# Design review: a minibinder against a JAB domain-containing protein

The target is a JAB domain-containing protein from Candidatus Woesearchaeota; the sequence shown may be one domain of it.

Target sequence: MSELLFFDVYVYKKPESIKSSTLHQQPMSPIREVLRRFGLFKEQGFSRVIITREVINSILDLGRDTYPREVMMFLGGRANSGVLRIDRLLFQPYEASPESAYARINFPLLTKPMGSFHSHPRGINRPSDADLRLFSKYPGVHLIISYPFRMQDIAAYDHNGERLGFEVAEK

Starting binder, 69 residues: DPNYVLRHFPFEEREQQLALVRRAEAGDKSAIPEFRDLFDRVAAKPEVSPANREKLRQALEGIAAILNQ

Everything below, structures and outcomes alike, was computed from a model's own confidence in the interface, and nothing was measured in a laboratory.

## V21T

V21T replaced a residue on the binder's first helix, and the modelled interface improved by a large margin over the starting design. Val21 had packed on the target's Arg32 and Leu35, and Thr21 kept both contacts. A polar side chain of similar size may simply sit better beside the charged Arg32. Contacts also appeared elsewhere: binder Val5 packed on target Gly39, Leu6 formed a backbone-to-backbone hydrogen bond with Gly39, and Phe11 reached Tyr157. V21T was carried forward as the working design.

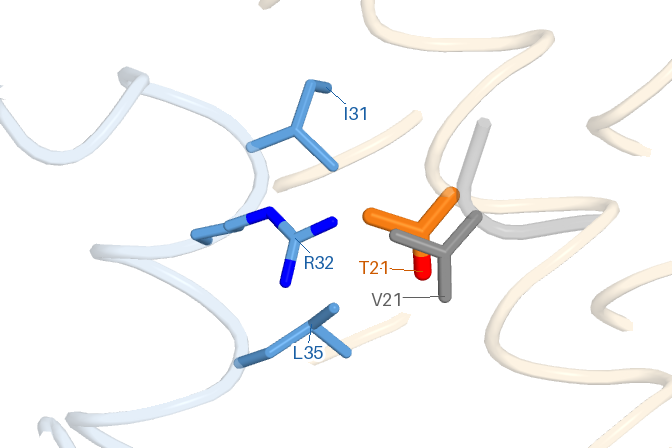
V21T, with the old side chain in gray, the new one in orange and the target's Ile31, Arg32 and Leu35 in blue. Here and below, any dashes link polar atoms that lie close in one sampled model; the description keeps to bonds found in a majority of the models.

## A24P

The next design added A24P, one turn further along the same helix. The modelled interface deteriorated plainly. Ala24 had packed on the target's Ile31, and Pro24 held no lasting contact with the target. Nearby, binder Glu25 lost its hydrogen bond to target Ser29, and Thr21 shifted from Leu35 towards Ile31. New contacts from Gln17 to Leu35 and from Leu67 to Ile31 did not make up the difference. Proline fits poorly within a helix, which probably explains the disturbance. The working design stayed at V21T.

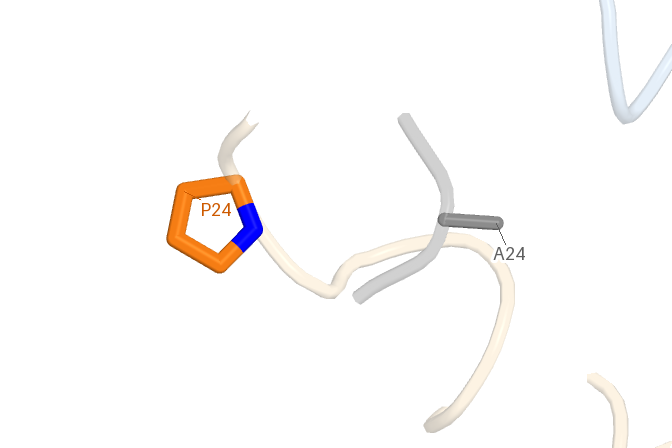
A24P, with the old binder laid onto the new pose; no target residue is close enough to be drawn.

## F9N

F9N changed a residue in the loop ahead of the first helix, and the modelled interface was about as good as before. Phe9 had packed on the target's Leu40, whereas Asn9 formed a hydrogen bond to target Tyr138. The aromatic contact was traded for a polar one, but the binder also sat in a different pose, so the result cannot be read as a straight comparison of two side chains. The substitution was not carried forward.

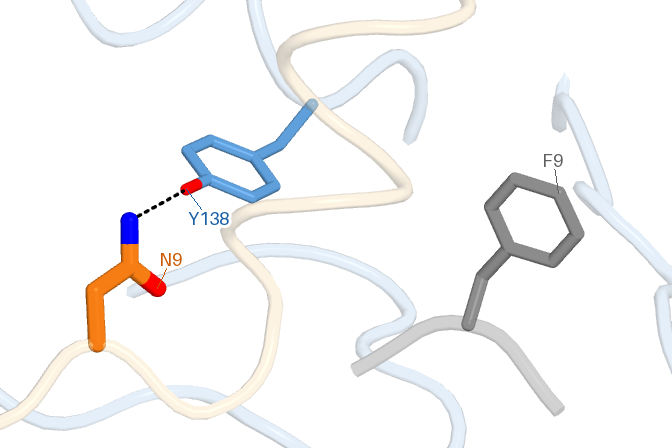
F9N, with the old binder laid onto the new pose and the target's Tyr138 drawn.

## V5S

In the same loop, V5S gave a design whose modelled interface was plainly worse. Val5 had packed on the target's Gly39 and Leu40 and shared a backbone-to-backbone hydrogen bond with Gly39. Ser5 kept none of this. The loss spread to its neighbours, as binder Leu6 gave up its own backbone bond to Gly39 and its packing on Asn160, and Tyr4 left Lys42. The small, polar serine probably offered too little greasy surface to hold the loop against Leu40. V21T remained the working design.

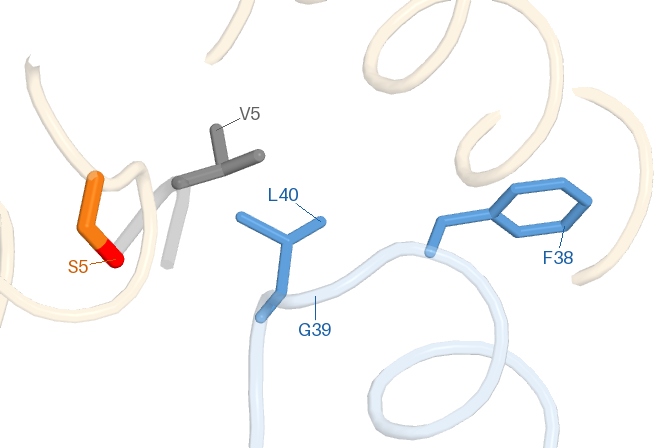
V5S, with the target's Phe38, Gly39 and Leu40 drawn.

## R14W

R14W, on the first helix, caused a large deterioration in the modelled interface. Arg14 had packed on the target's Leu132 while its side chain hydrogen-bonded to the backbone of Asn160. Trp14 kept both interactions and added packing on Asn160 and Gly161, so the local contacts alone would not have predicted the result. The damage appeared in the binder's loop: Val5 no longer packed on Gly39, and Leu6 lost its backbone bond to Gly39 and its contact with Asn160. The bulk of tryptophan may have pushed the loop out of place. The arginine stayed.

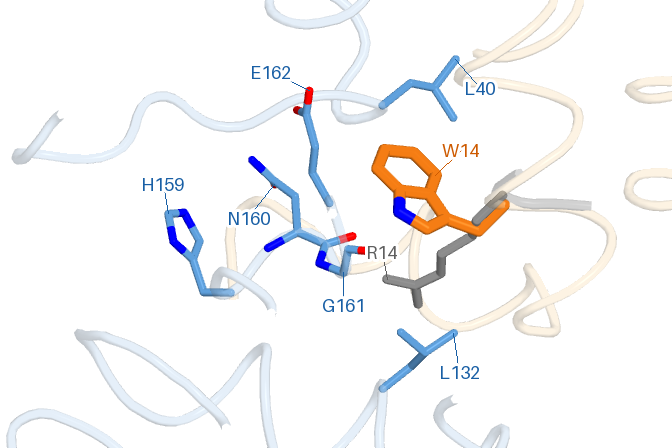
R14W, with the target's Leu40, Leu132, His159, Asn160, Gly161 and Glu162 drawn.

## A24D

A24D returned to the position where proline had been tried, and here the modelled interface deteriorated by a wide margin. Ala24 had packed on the target's Ile31. With Asp24 the model could not place the binder with any assurance, so its new contacts should not be interpreted. A likely reason is that a charged side chain is a poor partner for the greasy Ile31. The working design kept Ala24.

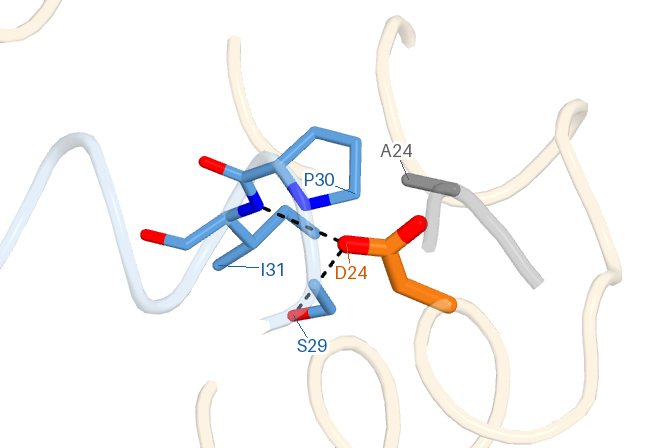
A24D, with the target's Ser29, Pro30 and Ile31 drawn.

## E15D

E15D, again on the first helix, kept the negative charge but shortened the side chain. The modelled interface was far worse. Glu15 had formed a salt bridge with the target's Arg126, and Asp15 made no stable contact. Binder Tyr4 also lost its packing on Lys42, although the backbone of Phe11 gained a hydrogen bond to Asp129. The shorter acid probably could not reach Arg126, which would make length as important as charge here. Glu15 was retained.

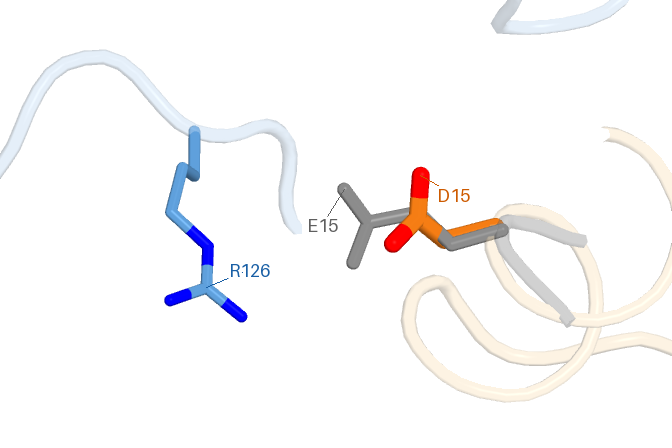
E15D, with the target's Arg126 drawn.

## Q58I

Q58I moved attention to the binder's third helix, and the modelled interface was essentially unchanged. Gln58 had packed on the target's Phe38, and Ile58 did the same. Both side chains are of moderate size, and the model appeared indifferent to whether the one lying against this aromatic ring was polar or greasy. With no gain to keep, the working design was still V21T alone.

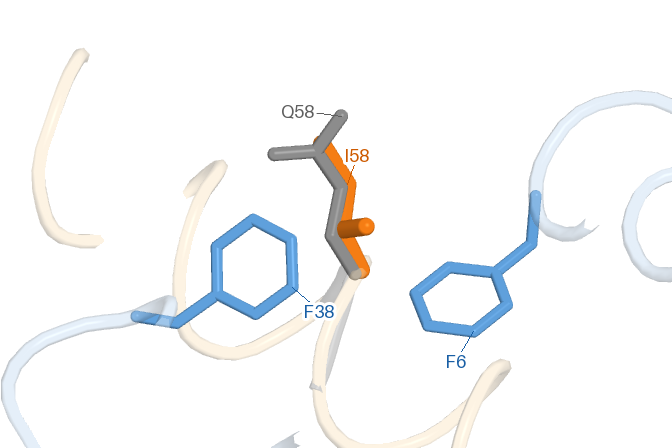
Q58I, with the old binder laid onto the new pose and the target's Phe6 and Phe38 drawn.

## L6F

L6F enlarged a greasy side chain in the binder's loop, and the modelled interface stayed level. Phe6 preserved everything Leu6 had done: the backbone-to-backbone hydrogen bond with the target's Gly39 and the packing on Leu40 and Asn160. Binder Tyr4 gained a hydrogen bond to Asn160, without visible benefit to the outcome. The site seems to accept either nonpolar side chain. Leu6 was left in place.

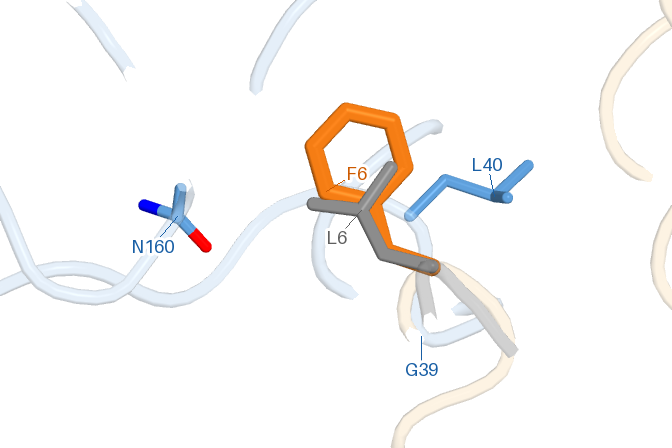
L6F, with the target's Gly39, Leu40 and Asn160 drawn.

## Q17L

Q17L, on the first helix, improved the modelled interface plainly. The contacts do not make the reason obvious. Gln17 had used its side chain to hydrogen-bond to the backbone of the target's Leu40, and Leu17 gave that up for only light touches on Leu35 and Leu40. A nonpolar side chain may suit these two leucines better than an amide does, but that is a tentative reading. The working design became V21T + Q17L.

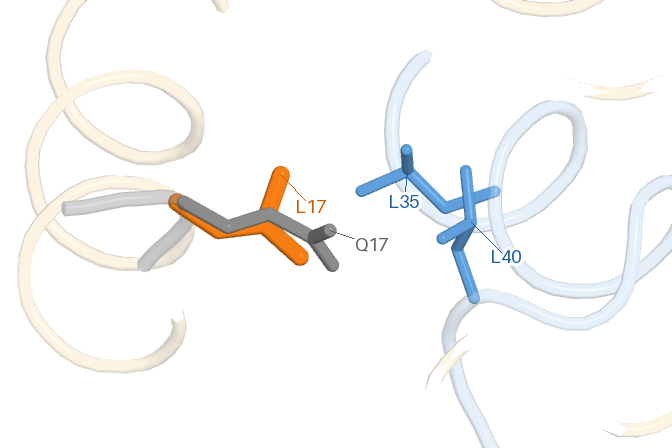
Q17L, with the target's Leu35 and Leu40 drawn.

## L56M

L56M, on the third helix, left the modelled interface about where it was. Leu56 had packed on the target's Leu40, and Met56 touched it only lightly. Since methionine is also nonpolar and similar in size, the character of the contact was largely preserved even as it thinned. The substitution was not adopted.

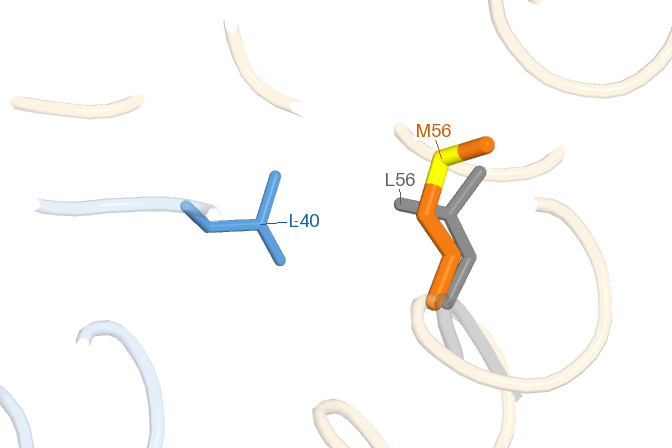
L56M, with the target's Leu40 drawn.

## R14L

R14L put a greasy side chain where tryptophan had been tried, and the modelled interface deteriorated plainly. Leu14 still packed on the target's Leu132 and added a contact with Gly161, but the hydrogen bond from the Arg14 side chain to the backbone of Asn160 was gone. Leucine has no polar group with which to replace that bond, which probably accounts for at least part of the loss. Arg14 stayed in the working design.

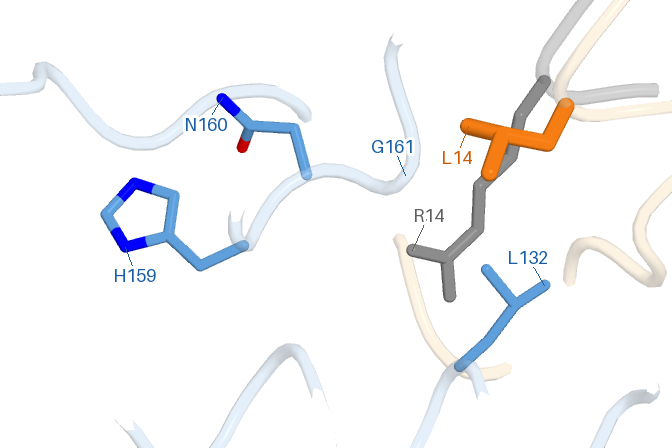
R14L, with the target's Leu132, His159, Asn160 and Gly161 drawn.

## R14K

R14K kept the positive charge at this position, yet the modelled interface was far worse. Lys14 packed on the target's Leu132 as Arg14 had, but it did not form the hydrogen bond to the backbone of Asn160. A new bond from the backbone of binder Phe11 to Asp129 brought no rescue. Positive charge alone was evidently not enough here, and the larger polar head of arginine may be what the site uses. The working design was unchanged.

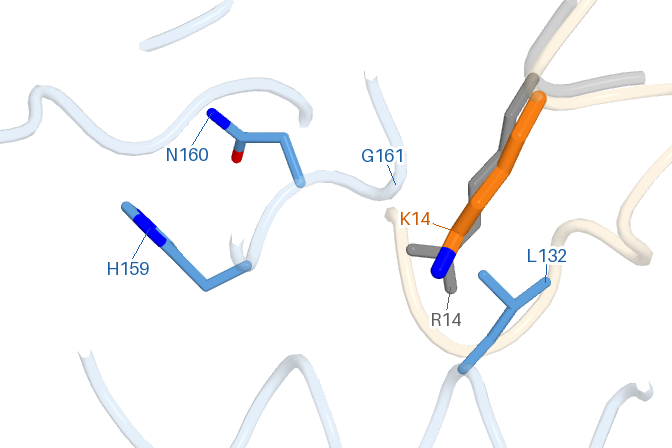
R14K, with the target's Leu132, His159, Asn160 and Gly161 drawn.

## L56E

L56E placed a charge where methionine had been tolerated, and the modelled interface deteriorated sharply. Leu56 had packed on the target's Leu40, and Glu56 held no consistent contact. Binder Leu6 lost both its backbone bond to Gly39 and its packing on Leu40, while Phe11 left Tyr157. Several contacts formed elsewhere, including Leu6 on Ser136 and Ile63 on Ile31, but without recovering the loss. An acidic side chain is probably a poor match for the greasy Leu40. Leu56 was kept.

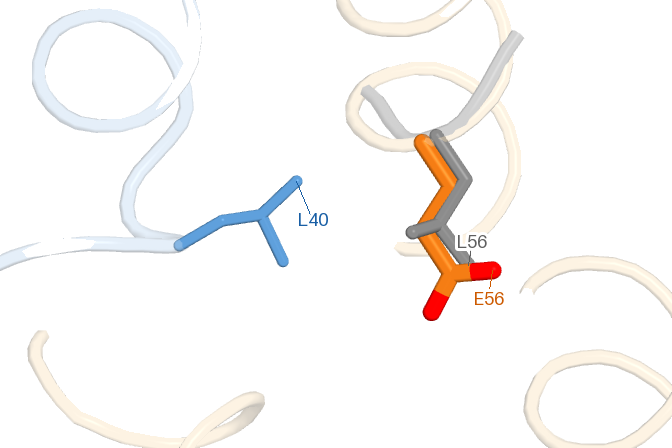
L56E, with the target's Leu40 drawn.

## L18F

L18F enlarged a nonpolar residue on the first helix, and the modelled interface improved plainly. Leu18 had packed on the target's Glu162. Phe18 kept that contact and added packing on Asn160, so the likely benefit is the extra surface of the larger aromatic side chain. The working design became V21T + Q17L + L18F.

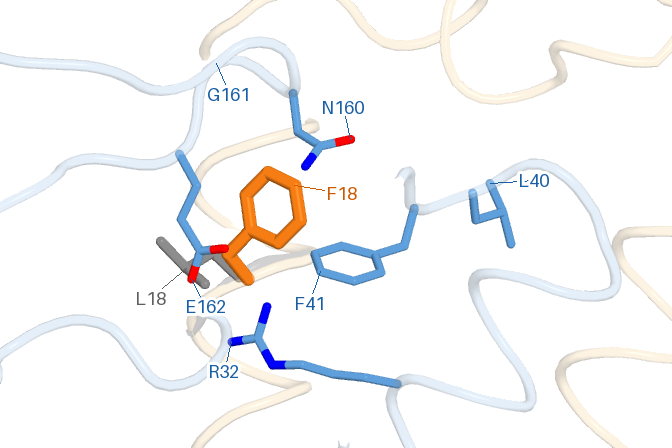
L18F, with the old binder laid onto the new pose and the target's Arg32, Leu40, Phe41, Asn160, Gly161 and Glu162 drawn.

## I66G

I66G removed an entire side chain near the end of the third helix, and the modelled interface barely changed. Ile66 had packed on the target's Pro30 and Ile31, and Gly66 kept neither contact. The model therefore seemed to give this packing little weight, though the contacts do not show why. Ile66 was retained.

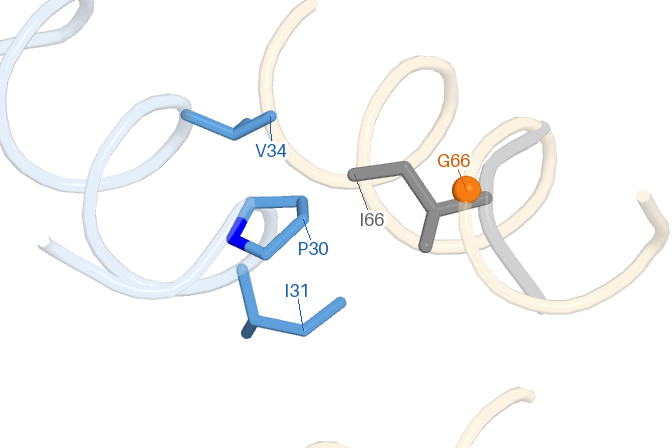
I66G, with the target's Pro30, Ile31 and Val34 drawn.

## V5I

V5I revisited the loop position where serine had been tried, and the modelled interface was about the same. Ile5 kept the backbone-to-backbone hydrogen bond with the target's Gly39 and the packing on Leu40, losing only the packing on Gly39. A slightly larger greasy side chain appears to serve as well as valine. Val5 stayed.

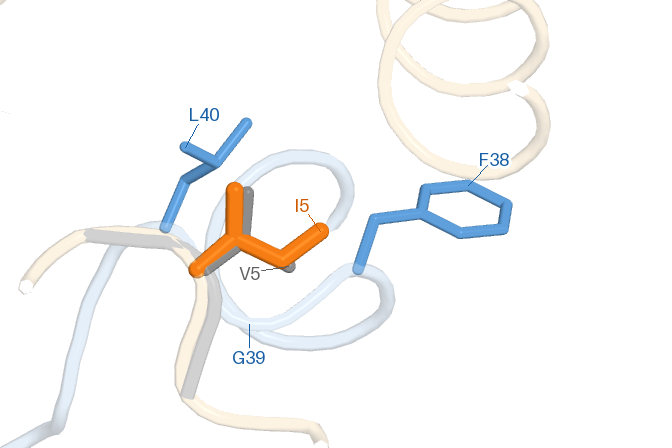
V5I, with the target's Phe38, Gly39 and Leu40 drawn.

## The best design

The best design overall was V21T + Q17L + L18F, with a modelled interface far better than that of the starting design.

Final binder: DPNYVLRHFPFEEREQLFALTRRAEAGDKSAIPEFRDLFDRVAAKPEVSPANREKLRQALEGIAAILNQ

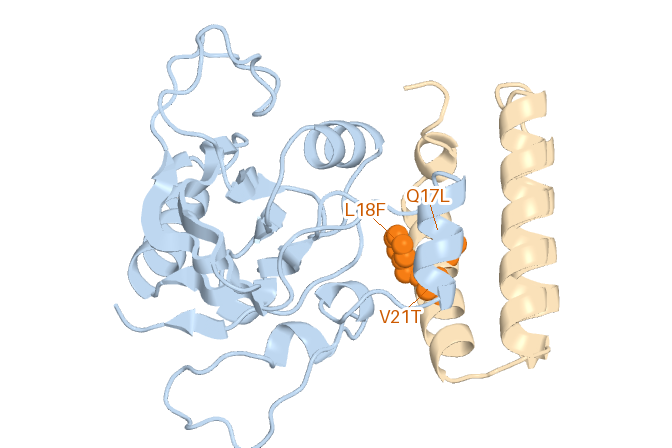
The whole final complex, with the target in pale blue, the binder in pale orange and the side chains that differ from the start as orange spheres.

## What this target wants from a binder

The predictions favor a first helix that combines greasy contacts with a few exact polar ones. Position 14 wants arginine, which packs on the target's Leu132 and hydrogen-bonds to the backbone of Asn160; tryptophan, leucine and lysine all lowered the prediction, even though tryptophan kept both interactions. Position 15 wants the full length of glutamate to reach Arg126. Position 24 favors a small alanine against Ile31, with proline and aspartate both best avoided.

On the same helix, threonine at 21 beside Arg32 and Leu35, leucine at 17 near Leu35 and Leu40, and phenylalanine at 18 against Asn160 and Glu162 each improved the prediction when added singly. The case for leucine at 17 is the hardest to explain from contacts.

Around the target's Leu40, the predictions favor nonpolar side chains. Valine or isoleucine served at position 5, leucine or phenylalanine at 6, and leucine or methionine at 56, while serine at 5 and glutamate at 56 were costly. Position 9 is less certain, because asparagine held level only in a different pose. Positions 58 and 66 looked tolerant in the single substitution tried at each, so they offer room for change but little evidence of a route to a better interface.